# Replacing residues in a nanobody against a YlxR family protein

The target is a YlxR family protein from Actinomycetota.

Target sequence: MTPRRTCIGCRRVRPQDELVRVARTAQGELVLSRRQPGRGAWLCPGSPVCLAAAERRGGFARALRASVSAEAVATLRERLGA

Starting nanobody, numbered sequentially along the chain: DVQLVESGGGLVQPGGSLRLSCAYSGSTSGIVVVDWYRQAPGKERELVAGIPLTSSTKADSTNYADSVKGRFTISRDSAKNTVYLQMNSLKPEDTAVYYCNALVIRSRRVREYWGQGTQVTVSS

Every structure here is a computed model, and each statement about binding is a prediction drawn from it, not a measurement.

## 1. Lys58Tyr, Ile105Pro and Glu112Asp

The first variant combines Lys58Tyr in the binder's CDR2 loop with Ile105Pro and Glu112Asp in CDR3, and it ranks lower than the starting design, which remains the reference. In the reference, Ile105 rests against target Val20 and Pro45, Glu112 forms a salt bridge with target Arg35, and Lys58 has no stable partner. The variant cannot be placed reliably on the target. Proline may distort the loop and the shorter aspartate may fall short of its partner, but the effects cannot be separated.

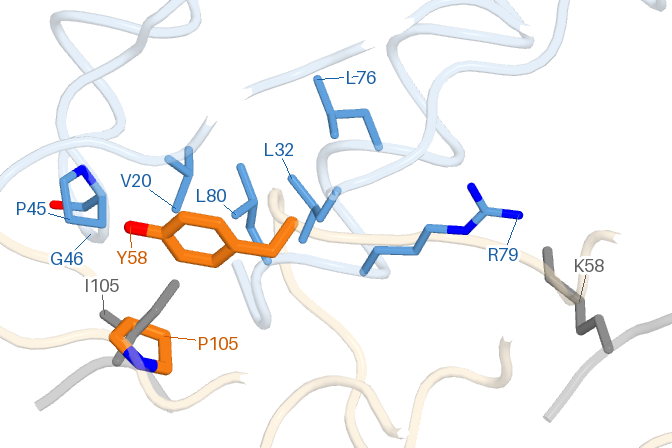
Lys58Tyr and Ile105Pro overlaid on the reference pose near target Val20, Pro45 and Arg79, with old side chains gray, new ones orange and target residues blue. The close-ups each come from a single predicted structure, whose polar contacts are dashed; only those that persist from model to model count as bonds in the text.

## 2. Lys58Asn, Arg108Glu and Arg109His

With Lys58Asn, Arg108Glu and Arg109His, predicted affinity decreases. Binder Arg108 lies near target Arg14, so reversing its charge could relieve repulsion. However, Arg109 pairs with target Asp17, and a mostly neutral histidine is a poor substitute in a salt bridge. That loss may dominate, though the new pose is too uncertain to tell.

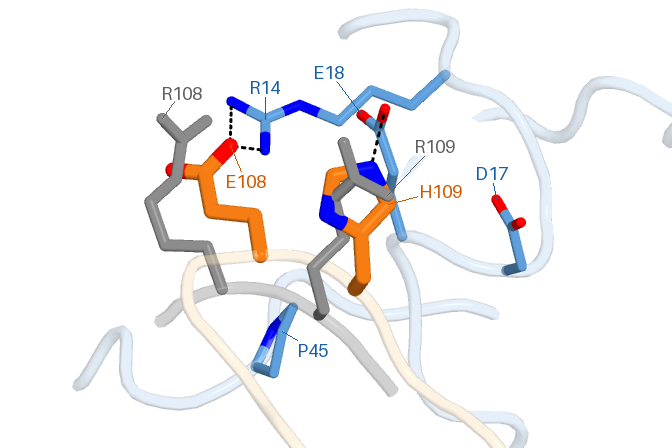
Arg108Glu and Arg109His beside target Arg14, Asp17 and Glu18.

## 3. Arg109Glu

Arg109Glu alone is predicted to be damaging. The replacement puts a negative charge where arginine pairs with the negative target Asp17. No dependable pose emerges, but turning attraction into repulsion is a likely cause.

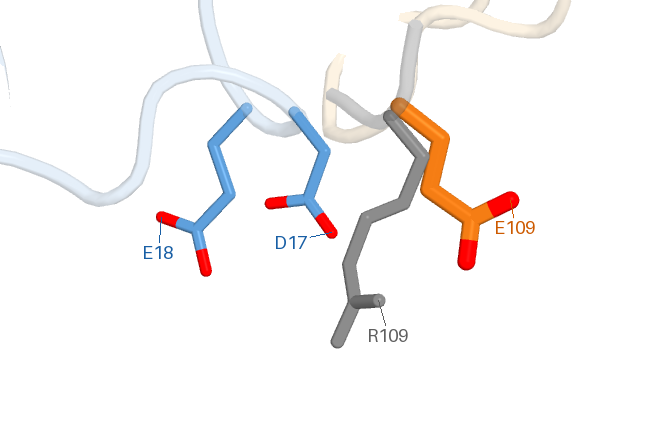
Arg109Glu with target Asp17 and Glu18.

## 4. Ser55Gly

Ser55Gly in CDR2 increases predicted affinity, and this variant becomes the reference. The serine has no lasting contact, and the glycine only grazes target Glu78. Next door, binder Thr54 trades its contact with target Gly81 for a hydrogen bond to the backbone of target Arg79. Binder Leu103 gains packing against target Arg34, while binder Tyr37 loses its hydrogen bond to target Ser33. Glycine allows backbone shapes that other residues resist, which may let the loop settle more favorably.

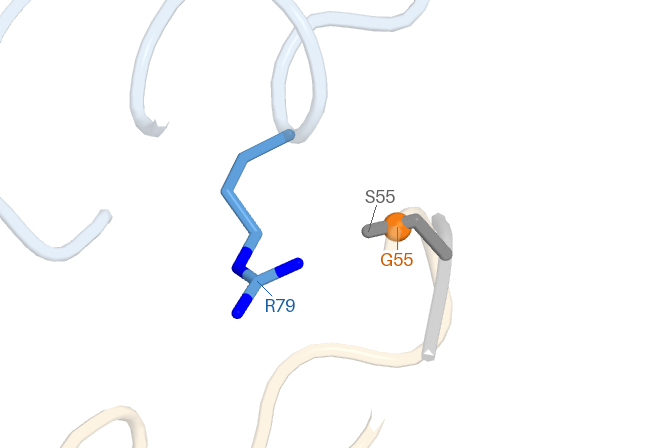
Ser55Gly near target Arg79, with the previous binder overlaid on the new pose.

## 5. Lys58Tyr

Tried by itself on the new reference, Lys58Tyr ranks far lower. Lys58 makes no consistent contact with the target and the variant's placement is uncertain, so the contacts do not explain the drop.

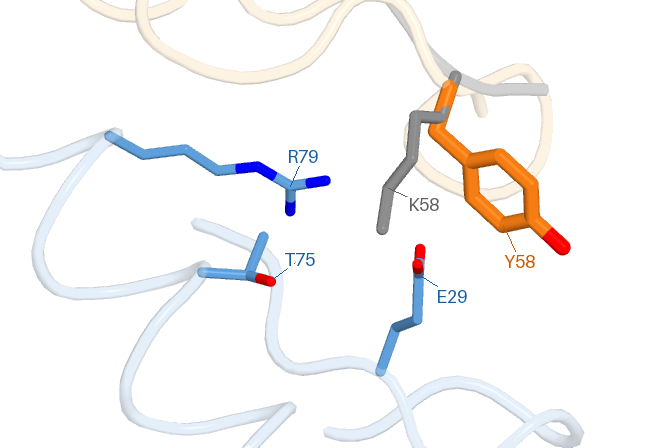
Lys58Tyr with target Glu29, Thr75 and Arg79.

## 6. Thr57Ser, Lys58Gly and Arg108Gly

Together, Thr57Ser, Lys58Gly and Arg108Gly decrease predicted affinity. Neither CDR2 residue steadily engages the target in the reference, and Arg108 only brushes target Glu18 and Pro45. The added glycines might make the loops too mobile, but there is no trustworthy pose to support that idea.

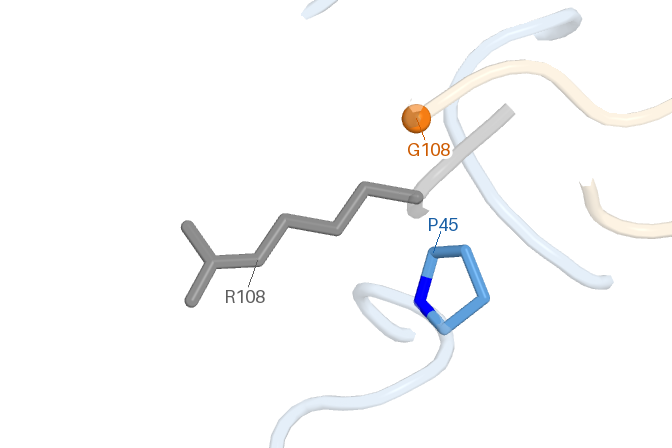
Arg108Gly near target Pro45.

## 7. Val33Met, Pro52Glu and Val110Gln

The combination of Val33Met, Pro52Glu and Val110Gln is predicted to be severely damaging. In the reference, Val33 of CDR1 lightly touches target Leu32, and Pro52 lies against target Arg79. Val110 nestles against target Leu19, Val20 and Pro45 while its backbone bonds to that of target Asp17. The new contacts are unresolved. Polar glutamine probably suits this hydrophobic patch poorly, although either of the other replacements could contribute.

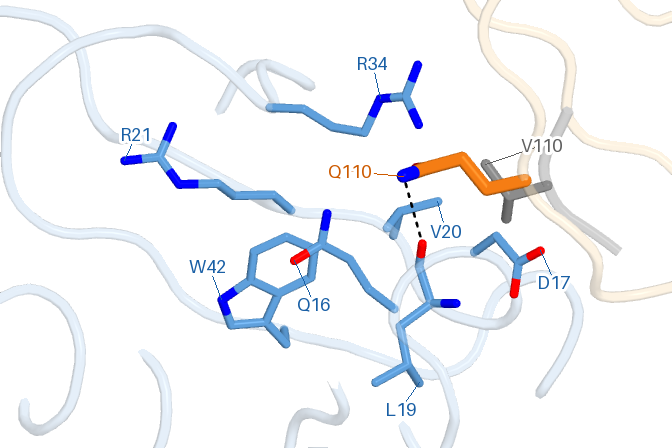
Val110Gln among target Asp17, Leu19 and Val20.

## 8. Ser56Asp

After Ser56Asp in CDR2, predicted affinity decreases sharply. Ser56 has no steady partner in this reference, and the variant finds no convincing pose. The loop does pass the acidic target Glu78, but the contacts establish no cause.

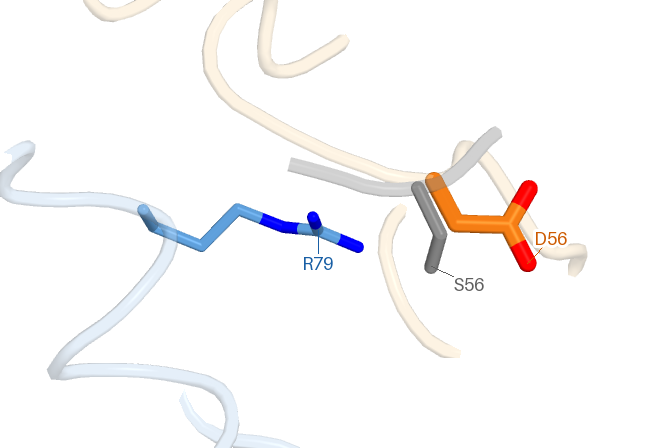
Ser56Asp overlaid on the reference pose near target Arg79.

## 9. Lys58Tyr, Arg106Thr and Ser107Arg

A variant carrying Lys58Tyr, Arg106Thr and Ser107Arg ranks far below the reference. None of the original residues holds a stable target contact, and the new ones cannot be located with confidence. Since Lys58Tyr alone causes a large predicted loss, it may suffice here, and the CDR3 replacements do not rescue it.

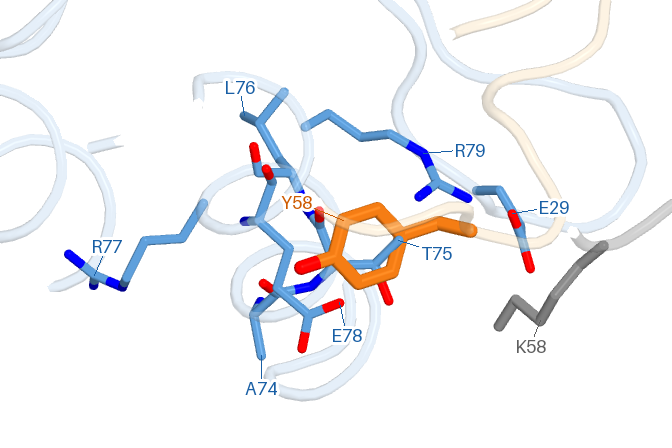
Lys58Tyr overlaid on the reference pose near target Glu29, Thr75, Glu78 and Arg79.

## 10. Glu112Trp

Glu112Trp is predicted to be highly damaging. In the reference, this CDR3 glutamate forms salt bridges with target Arg34 and Arg35. The variant has no reliable pose, but a bulky, neutral ring cannot supply that charge pairing, which probably explains the loss.

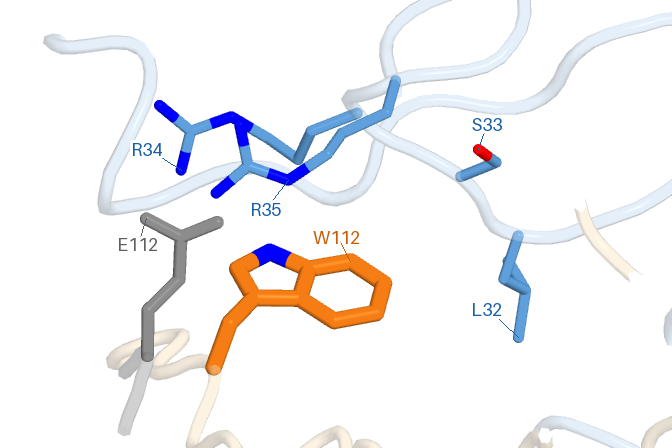
Glu112Trp beside target Arg34 and Arg35.

## 11. Ser29Tyr, Val33Trp and Lys58Gly

With Ser29Tyr, Val33Trp and Lys58Gly, predicted affinity increases greatly, and all three join Gly55 in the new reference. Where Val33 only skims target Leu32, Trp33 packs against target Val31, Leu32 and Arg79 and hydrogen-bonds to target Ser33. Binder Asp35 and Leu47 also gain contact with that serine, Asp35 through a hydrogen bond, while binder Leu103 loses its packing against target Arg34.

Tryptophan offers a broad ring and a hydrogen-bond donor, a good match for a partly hydrophobic, partly polar surface. Binder positions 29 and 58 have no steady contacts before or after, so Trp33 is the likeliest contributor, although this variant does not isolate it.

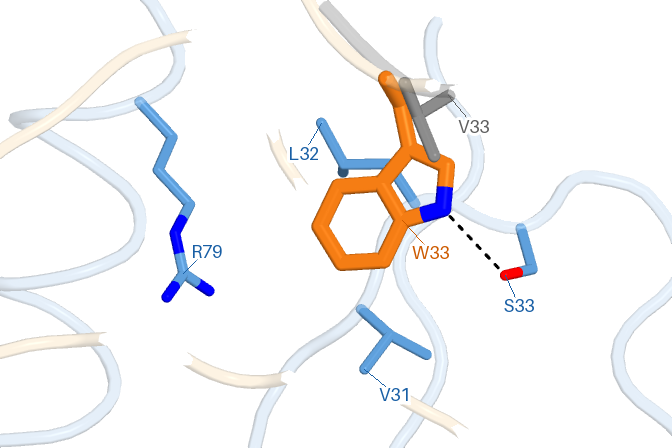
Val33Trp with target Val31, Leu32, Ser33 and Arg79.

## 12. Gly50Arg, Ser56Lys and Val110Leu

Adding Gly50Arg, Ser56Lys and Val110Leu gives a variant that ranks much lower. Binder Gly50 sits at the edge of target Ser33, where arginine may not fit. Ser56 now hydrogen-bonds to target Glu78 in the reference, and Val110 rests on target Leu19 and Pro45. Every replacement adds bulk, so crowding is plausible, but with the pose uncertain none can be singled out.

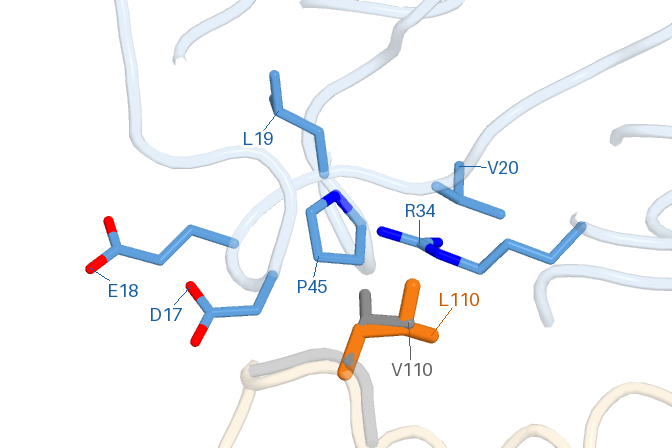
Val110Leu overlaid on the reference pose near target Asp17, Leu19, Val20 and Pro45.

## 13. Trp33Thr

Trp33Thr decreases predicted affinity steeply. Threonine makes only glancing contact with target Leu32 and Arg79, giving up the ring's packing and hydrogen bond. Binder Asp35 and Leu47 also lose their hold on target Ser33, and new packing of binder Leu103 against target Leu32 does not compensate. This single replacement shows that the reference depends on Trp33, which appears to support neighboring contacts as well as its own.

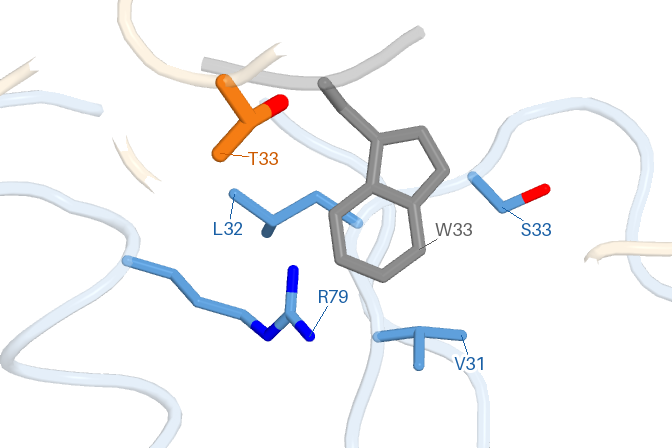
Trp33Thr with target Val31, Leu32, Ser33 and Arg79.

## 14. Thr54Tyr, Arg109His and Glu112Gln

Thr54Tyr, Arg109His and Glu112Gln are jointly predicted to be very damaging. Thr54 lies against target Arg79 and bonds to its backbone, a fit that the much longer tyrosine is unlikely to reproduce. The other replacements remove the charges that pair with target Asp17 and Arg35. Any of these could matter, and the modeled complex is too uncertain to distinguish them.

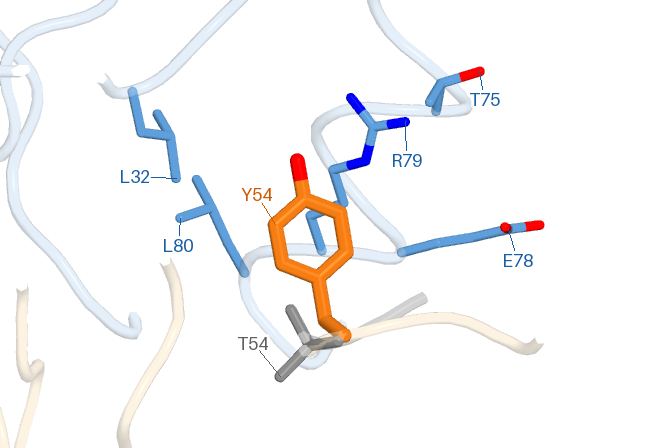
Thr54Tyr overlaid on the reference pose near target Glu78, Arg79 and Leu80.

## 15. Gly55Glu

The Gly55Glu variant ranks far lower. Gly55 just reaches target Glu78 and Arg79, whereas the glutamate cannot be placed with confidence. Because glycine also outranks serine here, the loop may need its flexibility or small size. Repulsion from target Glu78 could add to the cost.

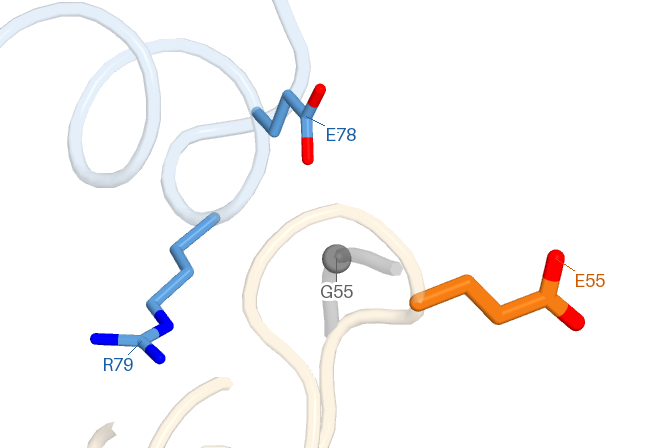
Gly55Glu overlaid on the reference pose beside target Glu78 and Arg79.

## 16. Ser56Ile

Ser56Ile brings a large decrease in predicted affinity. Ser56 hydrogen-bonds to target Glu78 through both backbone and side chain, and isoleucine lacks the hydroxyl. The new pose is unresolved, but since variants with aspartate or lysine here also rank far lower, a small, neutral, polar residue seems preferred.

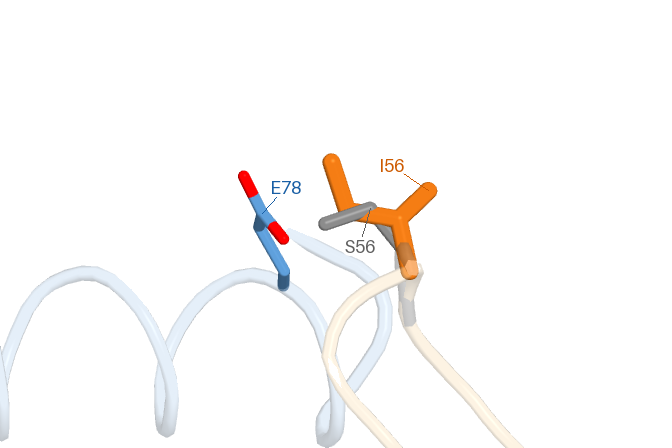
Ser56Ile overlaid on the reference pose beside target Glu78.

## The resulting design

Variant 11 is the best overall, with predicted affinity far above the start. It carries Ser29Tyr, Val33Trp, Ser55Gly and Lys58Gly.

Final sequence: DVQLVESGGGLVQPGGSLRLSCAYSGSTYGIVWVDWYRQAPGKERELVAGIPLTGSTGADSTNYADSVKGRFTISRDSAKNTVYLQMNSLKPEDTAVYYCNALVIRSRRVREYWGQGTQVTVSS

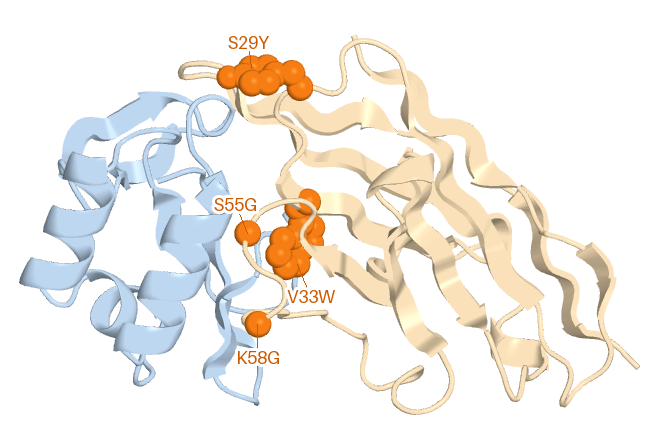
The whole final complex, with the target pale blue, the binder pale orange and side chains that differ from the start as orange spheres.

## What this target wants from a binder

The predictions favor tryptophan at binder position 33, spanning target Val31, Leu32 and Arg79 and bonding to target Ser33. Binder Asp35, Leu47 and Asn63 gather around that serine, while the framework aromatics Tyr37 and Trp114 lie against target Arg35. These supporting positions are never varied.

In CDR2, the models favor compact residues facing target Glu78 and Arg79: Pro52 for packing, Thr54 and Ser56 for hydrogen bonds, and glycine at 55. In CDR3, they favor complementary charges, with Arg109 opposite target Asp17 and Glu112 opposite target Arg35, plus the small hydrophobic Val110 against target Leu19 and Pro45. The evidence for binder positions 52, 54 and 110 comes only from contacts and combined replacements.

The predictions argue against shrinking Trp33, removing or reversing the salt-bridging charges, and adding bulk or charge at binder positions 55 and 56. They also disfavor tyrosine at 58, even though that position makes no steady contact with the target in any reference.